# Reshaping a nanobody against a HicA family toxin

The target is a HicA family toxin of a type II toxin-antitoxin system, from the Terrabacteria group.

Target sequence: MKRRDLIRQLRDAANDAGLEFASLRNAGGHEVFSLDGLRIPIPNHREIAEGTARSIMRQAAAKLGEEWWR

Starting nanobody, numbered sequentially along the chain: EVQLVESGGGVVQPGRSLRLSCAASGFPFHNRPMSWVRQAPGKGLEWIGDIGLFAETRYNPSLKSLVTISRDDSTNTLYLQMNSLRAEDTAIYYCAKGLFGRPGVYDLWGKGTLVTVSS

Folding the sequences together gives this model.
């Protein structure tokens, strides 16, 4: 999946829930985002493996709900 | 303008296949949870299925073998493929926009497209 699409989905889901979603820093191989205070590191690769994308989305479930992407 | 517009309905003979389209505009469509729902004459709404992230689908078990939902995020279009149509498939078919994290909650509906299955 494209990195930009994963970020867009997280932002769209945060907006649906009324939560902030913002970049905190970008260093080395990852950009770290805040989702209502939850830190979510996202690799800087243009393509993100589906397993990695699912893991990131499961991390976000603490704020967005179980299986929020469905 | 934020809207969903269904198309592809009409009169078809029993046993035929039909593909419905739903054109989305005015909101971020990419990987958005989307659903198809139908209403037969004199009946309530019947959920057909939905599609979400990674094009993962769920279907009404009674329709699972007859329908396929797909999407094209490059053209903001949702599709419903229906096979082996029968008279009981006569209905108004709606597409609906879901909310992330709120299964079964739809905040935008199309006007629907009528499918009539008749000899």
């Amino acid at each position: 999946m494209k990195r930009r699409d994963l970020i867009r989905q997280l932002r769209d889901a945060a907006n649906d829930a009324g939560l902030e979603f913002a970049s905190l820093r970008n260093a080395g191989g990852h950009e770290v985002f805040s989702l209502d205070g939850l830190r979510i590191p996202i690799p800087n690769h243009r393509e993100i493996a589906e397993g990695t994308a699912r893991s990131i989305m499961r991390q976000a479930a603490a704020k967005l709900g179980e299986e929020w992407w469905r | 303008e934020v809207q969903l517009v269904e198309s592809g309905g009409g009169v078809v003979q029993p046993g035929r296949s039909l593909r419905l389209s739903c054109a989305a505009s005015g909101f971020p469509f990419h990987n958005r949870p989307m659903s198809w729902v139908r209403q037969a004459p004199g009946k309530g709404l019947e959920w057909i299925g939905d599609i979400g992230l990674f094009a993962e689908t769920r279907y009404n078990p009674s329709l699972k073998s007859l329908v396929t939902i797909s999407r094209d995020d490059s053209t903001n279009t949702l599709y419903l493929q229906m096979n082996s149509l029968r008279a009981e498939d006569t209905a108004i078919y709606y597409c609906a926009k879901g909310l992330f994290g709120r299964p079964g909650v739809y905040d935008l509906w199309g006007k629907g497209t009528l499918v009539t299955v008749s000899s």

All structures and outcomes here are a model's predictions, not laboratory measurements.

## CDR1 and CDR2 against the target helices

Problem: The binder's Arg32 forms a salt bridge with target Asp16. What does the replacement Arg32→Asn do to the starting design, our first baseline?

Solution: Predicted binding is far weaker, and the model cannot place the mutant reliably. Asparagine is shorter and neutral, so losing the charge pair is the likely cause. Arg32 stays.

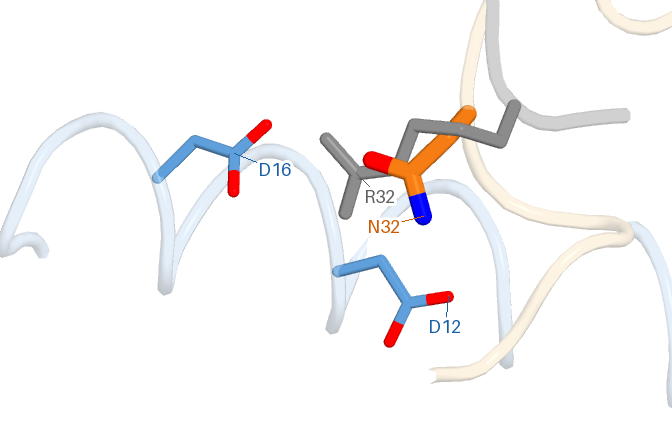
Arg32→Asn laid onto the baseline pose, with the old side chain gray, the new one orange, and target Asp12 and Asp16 blue. The close-ups each come from a single predicted structure, whose polar contacts are dashed; the description keeps to bonds found in a majority of the models.

Problem: In the binder, Pro28 grazes target Asp12, His30 rests against target Asp5 and Arg8, and Ala55 makes no lasting contact. How do Pro28→Ala, His30→Tyr and Ala55→Gly fare together?

Solution: The combination is computed to be unfavorable and is dropped. No dependable complex emerges. Tyrosine may be too bulky at position 30, but the replacements cannot be judged separately.

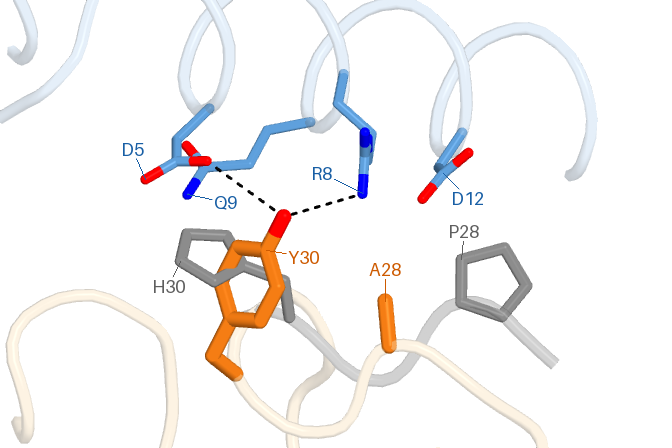
His30→Tyr and Pro28→Ala beside target Asp5, Arg8, Gln9 and Asp12.

Problem: The binder's Phe54 lies against target Met1, Glu50, Arg54 and Met57, while its Pro28 and Asp50 brush target Asp12 and Arg70, respectively. What follows from Pro28→Leu, Asp50→Glu and Phe54→Ser?

Solution: This mutant is much less likely to bind, by the model, and its placement is uncertain. Removing the ring plausibly empties a nonpolar patch, though the other replacements may contribute. The baseline holds.

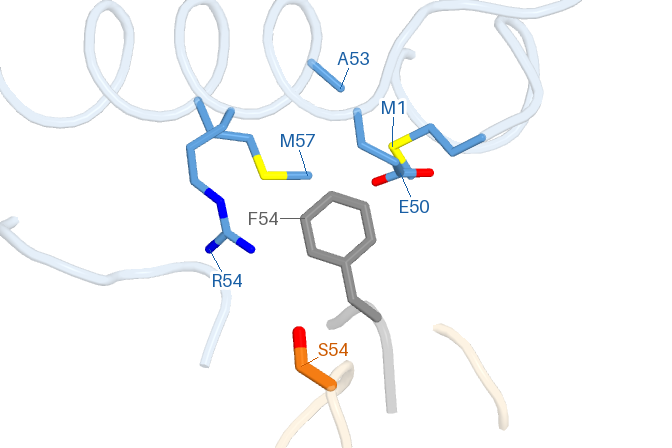
Phe54→Ser among target Met1, Glu50, Ala53, Arg54 and Met57.

Problem: Phe54→His alone offers that same target patch a different ring. How does it compare?

Solution: The predicted effect is strongly negative, with no settled binding mode, so Phe54 remains. Histidine is smaller and more polar, probably a poor match for methionines and the hydrocarbon stems of charged side chains.

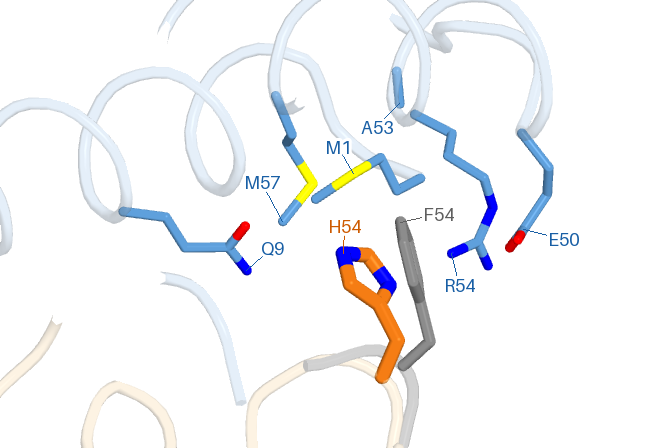
Phe54→His near target Met1, Glu50, Arg54 and Met57.

Problem: The binder's Leu53 touches target Gln9, Met57 and Trp69, and shares a backbone-to-backbone hydrogen bond with that tryptophan. What does Leu53→Met change?

Solution: It is predicted to be harmless but no improvement, so leucine stays. Methionine keeps these contacts and reaches target Met1, while binder His30 gains a hydrogen bond to target Gln9. Either nonpolar side chain seems to fit.

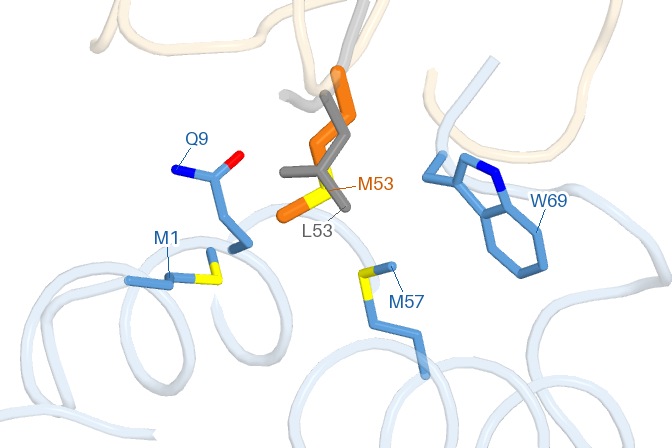
Leu53→Met with target Met1, Gln9, Met57 and Trp69.

Problem: The binder's His30 leans on target Asp5 and Arg8. What happens with His30→Gln?

Solution: Predicted binding is about the same, and the baseline stands. Glutamine trades that packing for a hydrogen bond to target Asp5, and binder Leu53 loses its backbone bond to target Trp69. Gains and losses may cancel.

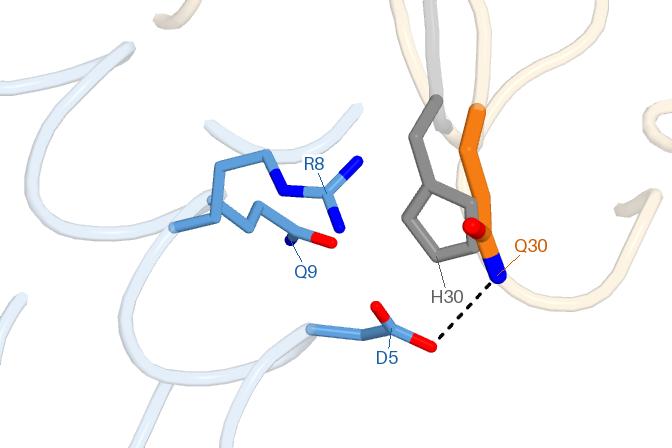
His30→Gln beside target Asp5, Arg8 and Gln9.

Problem: The binder's Asn31 only skims target Met1 and Gln9. How does Asn31→His fare?

Solution: The computed effect is neutral, and Asn31 is retained. Histidine touches the same residues just as lightly, which probably explains why little changes.

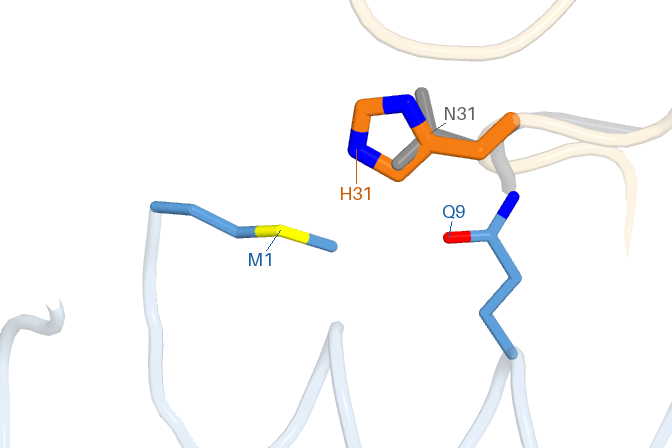
Asn31→His near target Met1 and Gln9.

## CDR3 and CDR2 around the target's tail

Problem: The binder's Phe100 contacts target Asp12, Ala13, Trp68 and Trp69, and its backbone hydrogen-bonds to target Asp16. What is the effect of Phe100→Leu?

Solution: It is predicted to be very harmful, leaving no trustworthy pose, and is discarded. Leucine is nonpolar too, but may lack the broad, flat surface needed between the target's helix and tail.

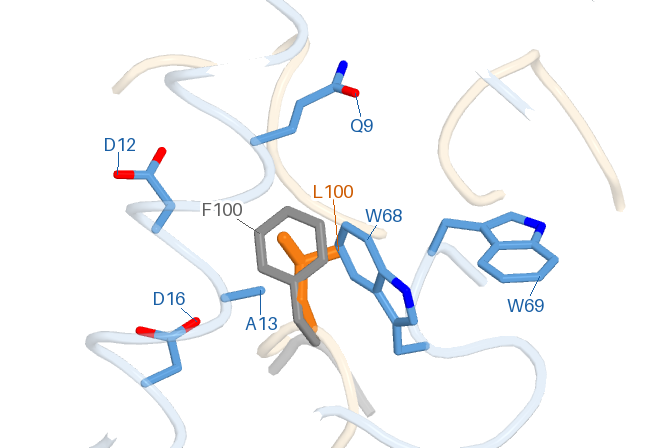
Phe100→Leu among target Asp12, Ala13, Asp16, Trp68 and Trp69.

Problem: Back in CDR2, Phe54 covers the patch around target Met1 and Met57. What comes of Phe54→Asn?

Solution: Predicted binding is much weaker, and the mutant finds no clear position on the target. A small polar amide presumably cannot reproduce the ring's packing. The baseline is unchanged.

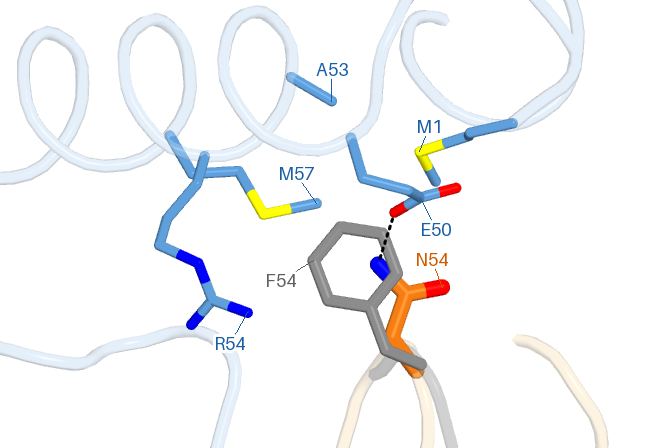
Phe54→Asn with target Met1, Glu50, Ala53, Arg54 and Met57.

Problem: The binder's Arg32 pairs with target Asp16, its Gly52 grazes target Trp69, and its Phe54 covers the methionine patch. How do Arg32→Tyr, Gly52→Leu and Phe54→Leu act together?

Solution: They are computed to be highly unfavorable and are not kept. Without a reliable complex, the lost charge, crowding at position 52 and the missing ring all remain possible causes.

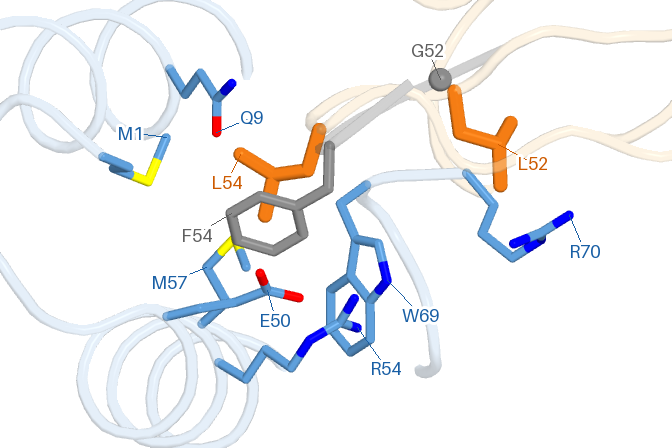
Phe54→Leu and Gly52→Leu laid onto the baseline pose, near target Met1, Met57, Trp69 and Arg70.

Problem: The binder's Glu56 forms salt bridges with target Arg54 and Arg70 but sits near the like-charged target Glu50. Binder Pro28 and Gly52 lightly touch target Asp12 and Trp69, respectively. What do Pro28→Ala, Gly52→Arg and Glu56→Ile do?

Solution: By the model, binding becomes far less likely, with no convincing pose, so the baseline stays. Removing an acid and adding a bulky positive residue near target arginines may be responsible, though neither is tested alone.

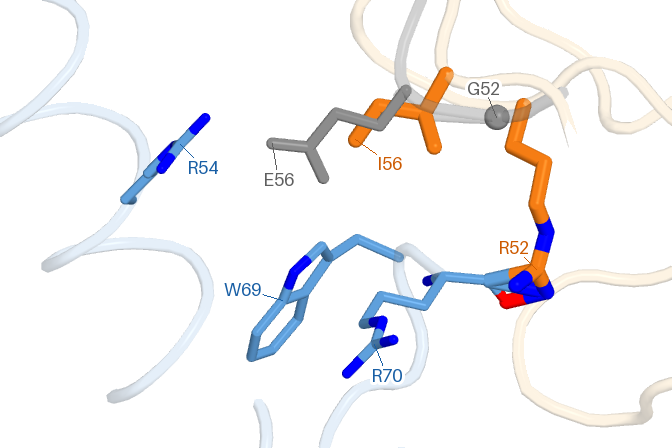
Gly52→Arg and Glu56→Ile beside target Arg54, Trp69 and Arg70.

## In and around the CDR1 and CDR3 contacts

Problem: The binder's Phe29 has no consistent contact with the target. What does Phe29→Ile do?

Solution: The predicted effect is positive, and this mutant becomes the baseline. Ile29 makes no steady contact either, but binder Asn31 now packs against target Asp5 and hydrogen-bonds to target Asp5 and Gln9. The replacement probably shifts how CDR1 sits.

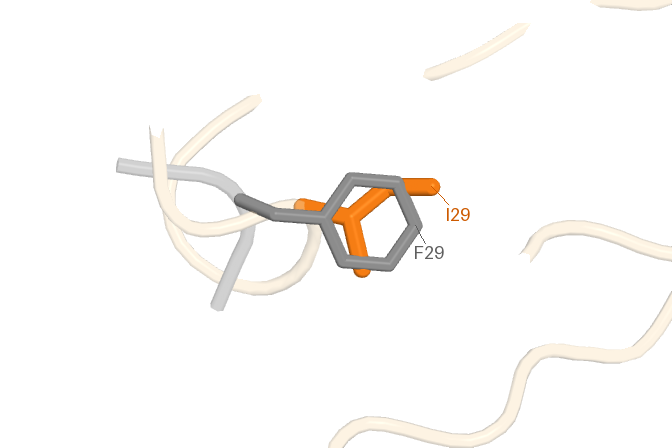
Phe29→Ile, with the old binder laid onto the new pose and no target residue close enough to draw.

Problem: The binder's Phe100 spans target Asp12, Ala13, Trp68 and Trp69. How does Phe100→His compare with the new baseline?

Solution: Predicted binding is far weaker, so Phe100 stays. Histidine keeps the backbone bond to target Asp16 and adds another hydrogen bond to it, but leaves target Trp69. Binder Asn31 loses its new contacts, although CDR1 gains other packing on target Asp5 and Arg8. The site appears to prefer a nonpolar ring to extra hydrogen bonding.

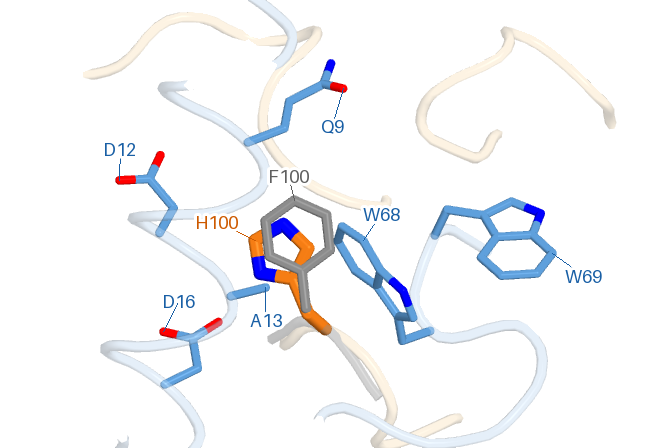
Phe100→His among target Asp12, Ala13, Asp16, Trp68 and Trp69.

Problem: The binder's Gly98 does not steadily engage the target. What results from Gly98→Arg?

Solution: This replacement is predicted to be helpful and joins Ile29 in the baseline. Arg98 hydrogen-bonds to the backbone of target Arg70, while binder Phe100 loses its packing on target Trp69. A long donor reaching the tail seems to outweigh that loss.

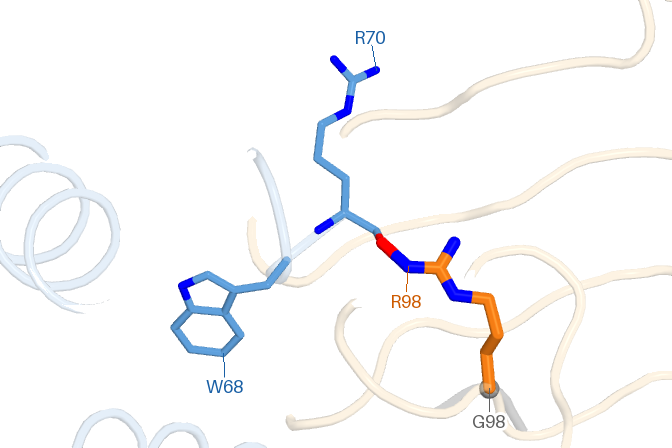
Gly98→Arg with target Trp68 and Arg70.

Problem: The binder's Leu99 rests on target Asp16, while its Pro28 and Ala55 currently lack stable contacts. How do Pro28→Ala, Ala55→Gly and Leu99→Ile fare?

Solution: The set is computed to be favorable, and all three enter the baseline. Ile99 still touches target Asp16. Binder Asn31 gains packing on target Arg8, and binder Gly101 loses a backbone bond to target Trp68. These contacts do not clearly explain the gain, and no single replacement can take the credit.

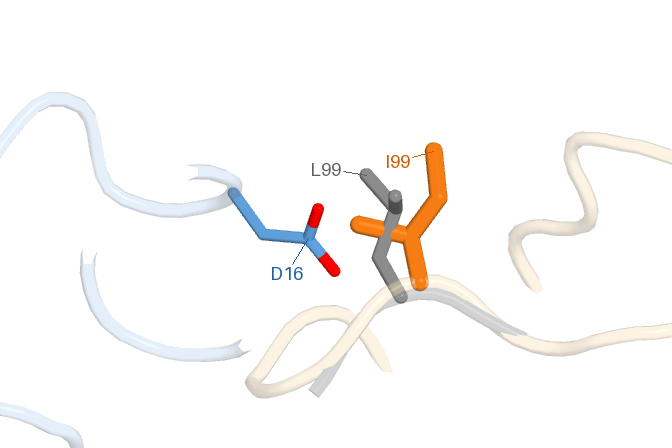
Leu99→Ile beside target Asp16.

## The binder's ring side chains

Problem: The binder's His30 now packs against target Asp5 and hydrogen-bonds to it. What does His30→Ser bring?

Solution: The mutant is less likely to bind, by the model, and histidine remains. Ser30 makes only a backbone hydrogen bond to target Gln9. Unlike histidine or glutamine, serine may be too short to reach target Asp5.

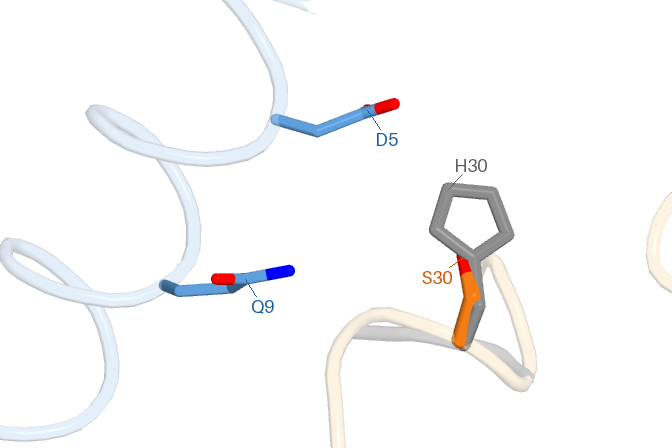
His30→Ser near target Asp5 and Gln9.

Problem: In this baseline, Phe100 lies against target Asp12, Ala13, Asp16 and Trp68. How does Phe100→Leu behave in these surroundings?

Solution: The predicted effect is again strongly negative, and the mutant is set aside. Leucine keeps the backbone bond to target Asp16 but no longer packs against it. Binder Arg32 gains a salt bridge with target Asp12, and binder Gly101 recovers its bond to target Trp68, yet these apparently cannot make up for the ring.

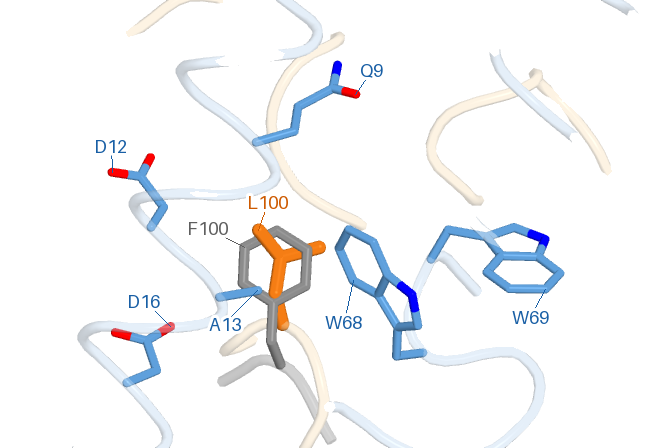
Phe100→Leu with target Asp12, Ala13, Asp16, Trp68 and Trp69.

Problem: The binder's Phe54 now touches target Met1, Glu50, Ala53, Arg54, Met57 and Trp69. What about Phe54→Met?

Solution: Predicted binding is weaker, so phenylalanine is kept. Methionine holds most of the patch but misses target Ala53 and Trp69. Binder Glu56 trades its salt bridge with target Arg54 for contacts with target Trp69 and Arg70, and binder Leu53 reaches target Trp68. A flexible chain probably fills this site less completely than the ring.

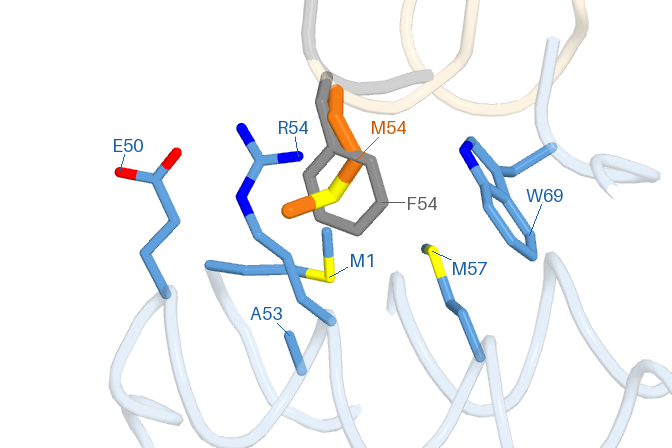
Phe54→Met among target Met1, Glu50, Ala53, Arg54, Met57 and Trp69.

## The whole interface

The best design carries Pro28→Ala, Phe29→Ile, Ala55→Gly, Gly98→Arg and Leu99→Ile. Its predicted binding is far stronger than the starting nanobody's, and its interface is modelled with confidence.

Final sequence: EVQLVESGGGVVQPGRSLRLSCAASGFAIHNRPMSWVRQAPGKGLEWIGDIGLFGETRYNPSLKSLVTISRDDSTNTLYLQMNSLRAEDTAIYYCAKRIFGRPGVYDLWGKGTLVTVSS

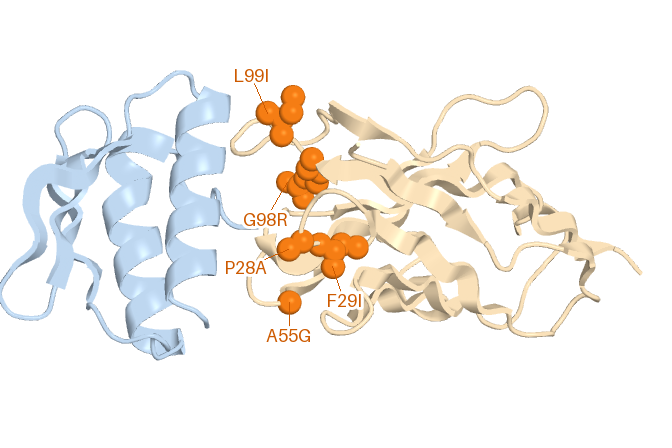
The final complex, with the target pale blue, the binder pale orange and side chains that differ from the start as orange spheres.

The predictions favor two nonpolar aromatic anchors on the binder: Phe54 on the patch around target Met1 and Met57, and Phe100 between target Ala13 and Trp68. Beside the first, binder position 53 accepts leucine or methionine.

Around these anchors, the model favors polar partners: Arg32 for target Asp16, Asn31 for target Asp5 and Gln9, histidine or glutamine at position 30 for target Asp5, and Arg98 for the backbone of target Arg70. Binder Glu56 pairs with target Arg54, though its contribution is never isolated. Binder Ile29 seems to help indirectly, through loop shape.

By these predictions, a designer should avoid smaller, polar or nonaromatic replacements at either anchor, loss of the positive charge at position 32, and a side chain as short as serine at position 30.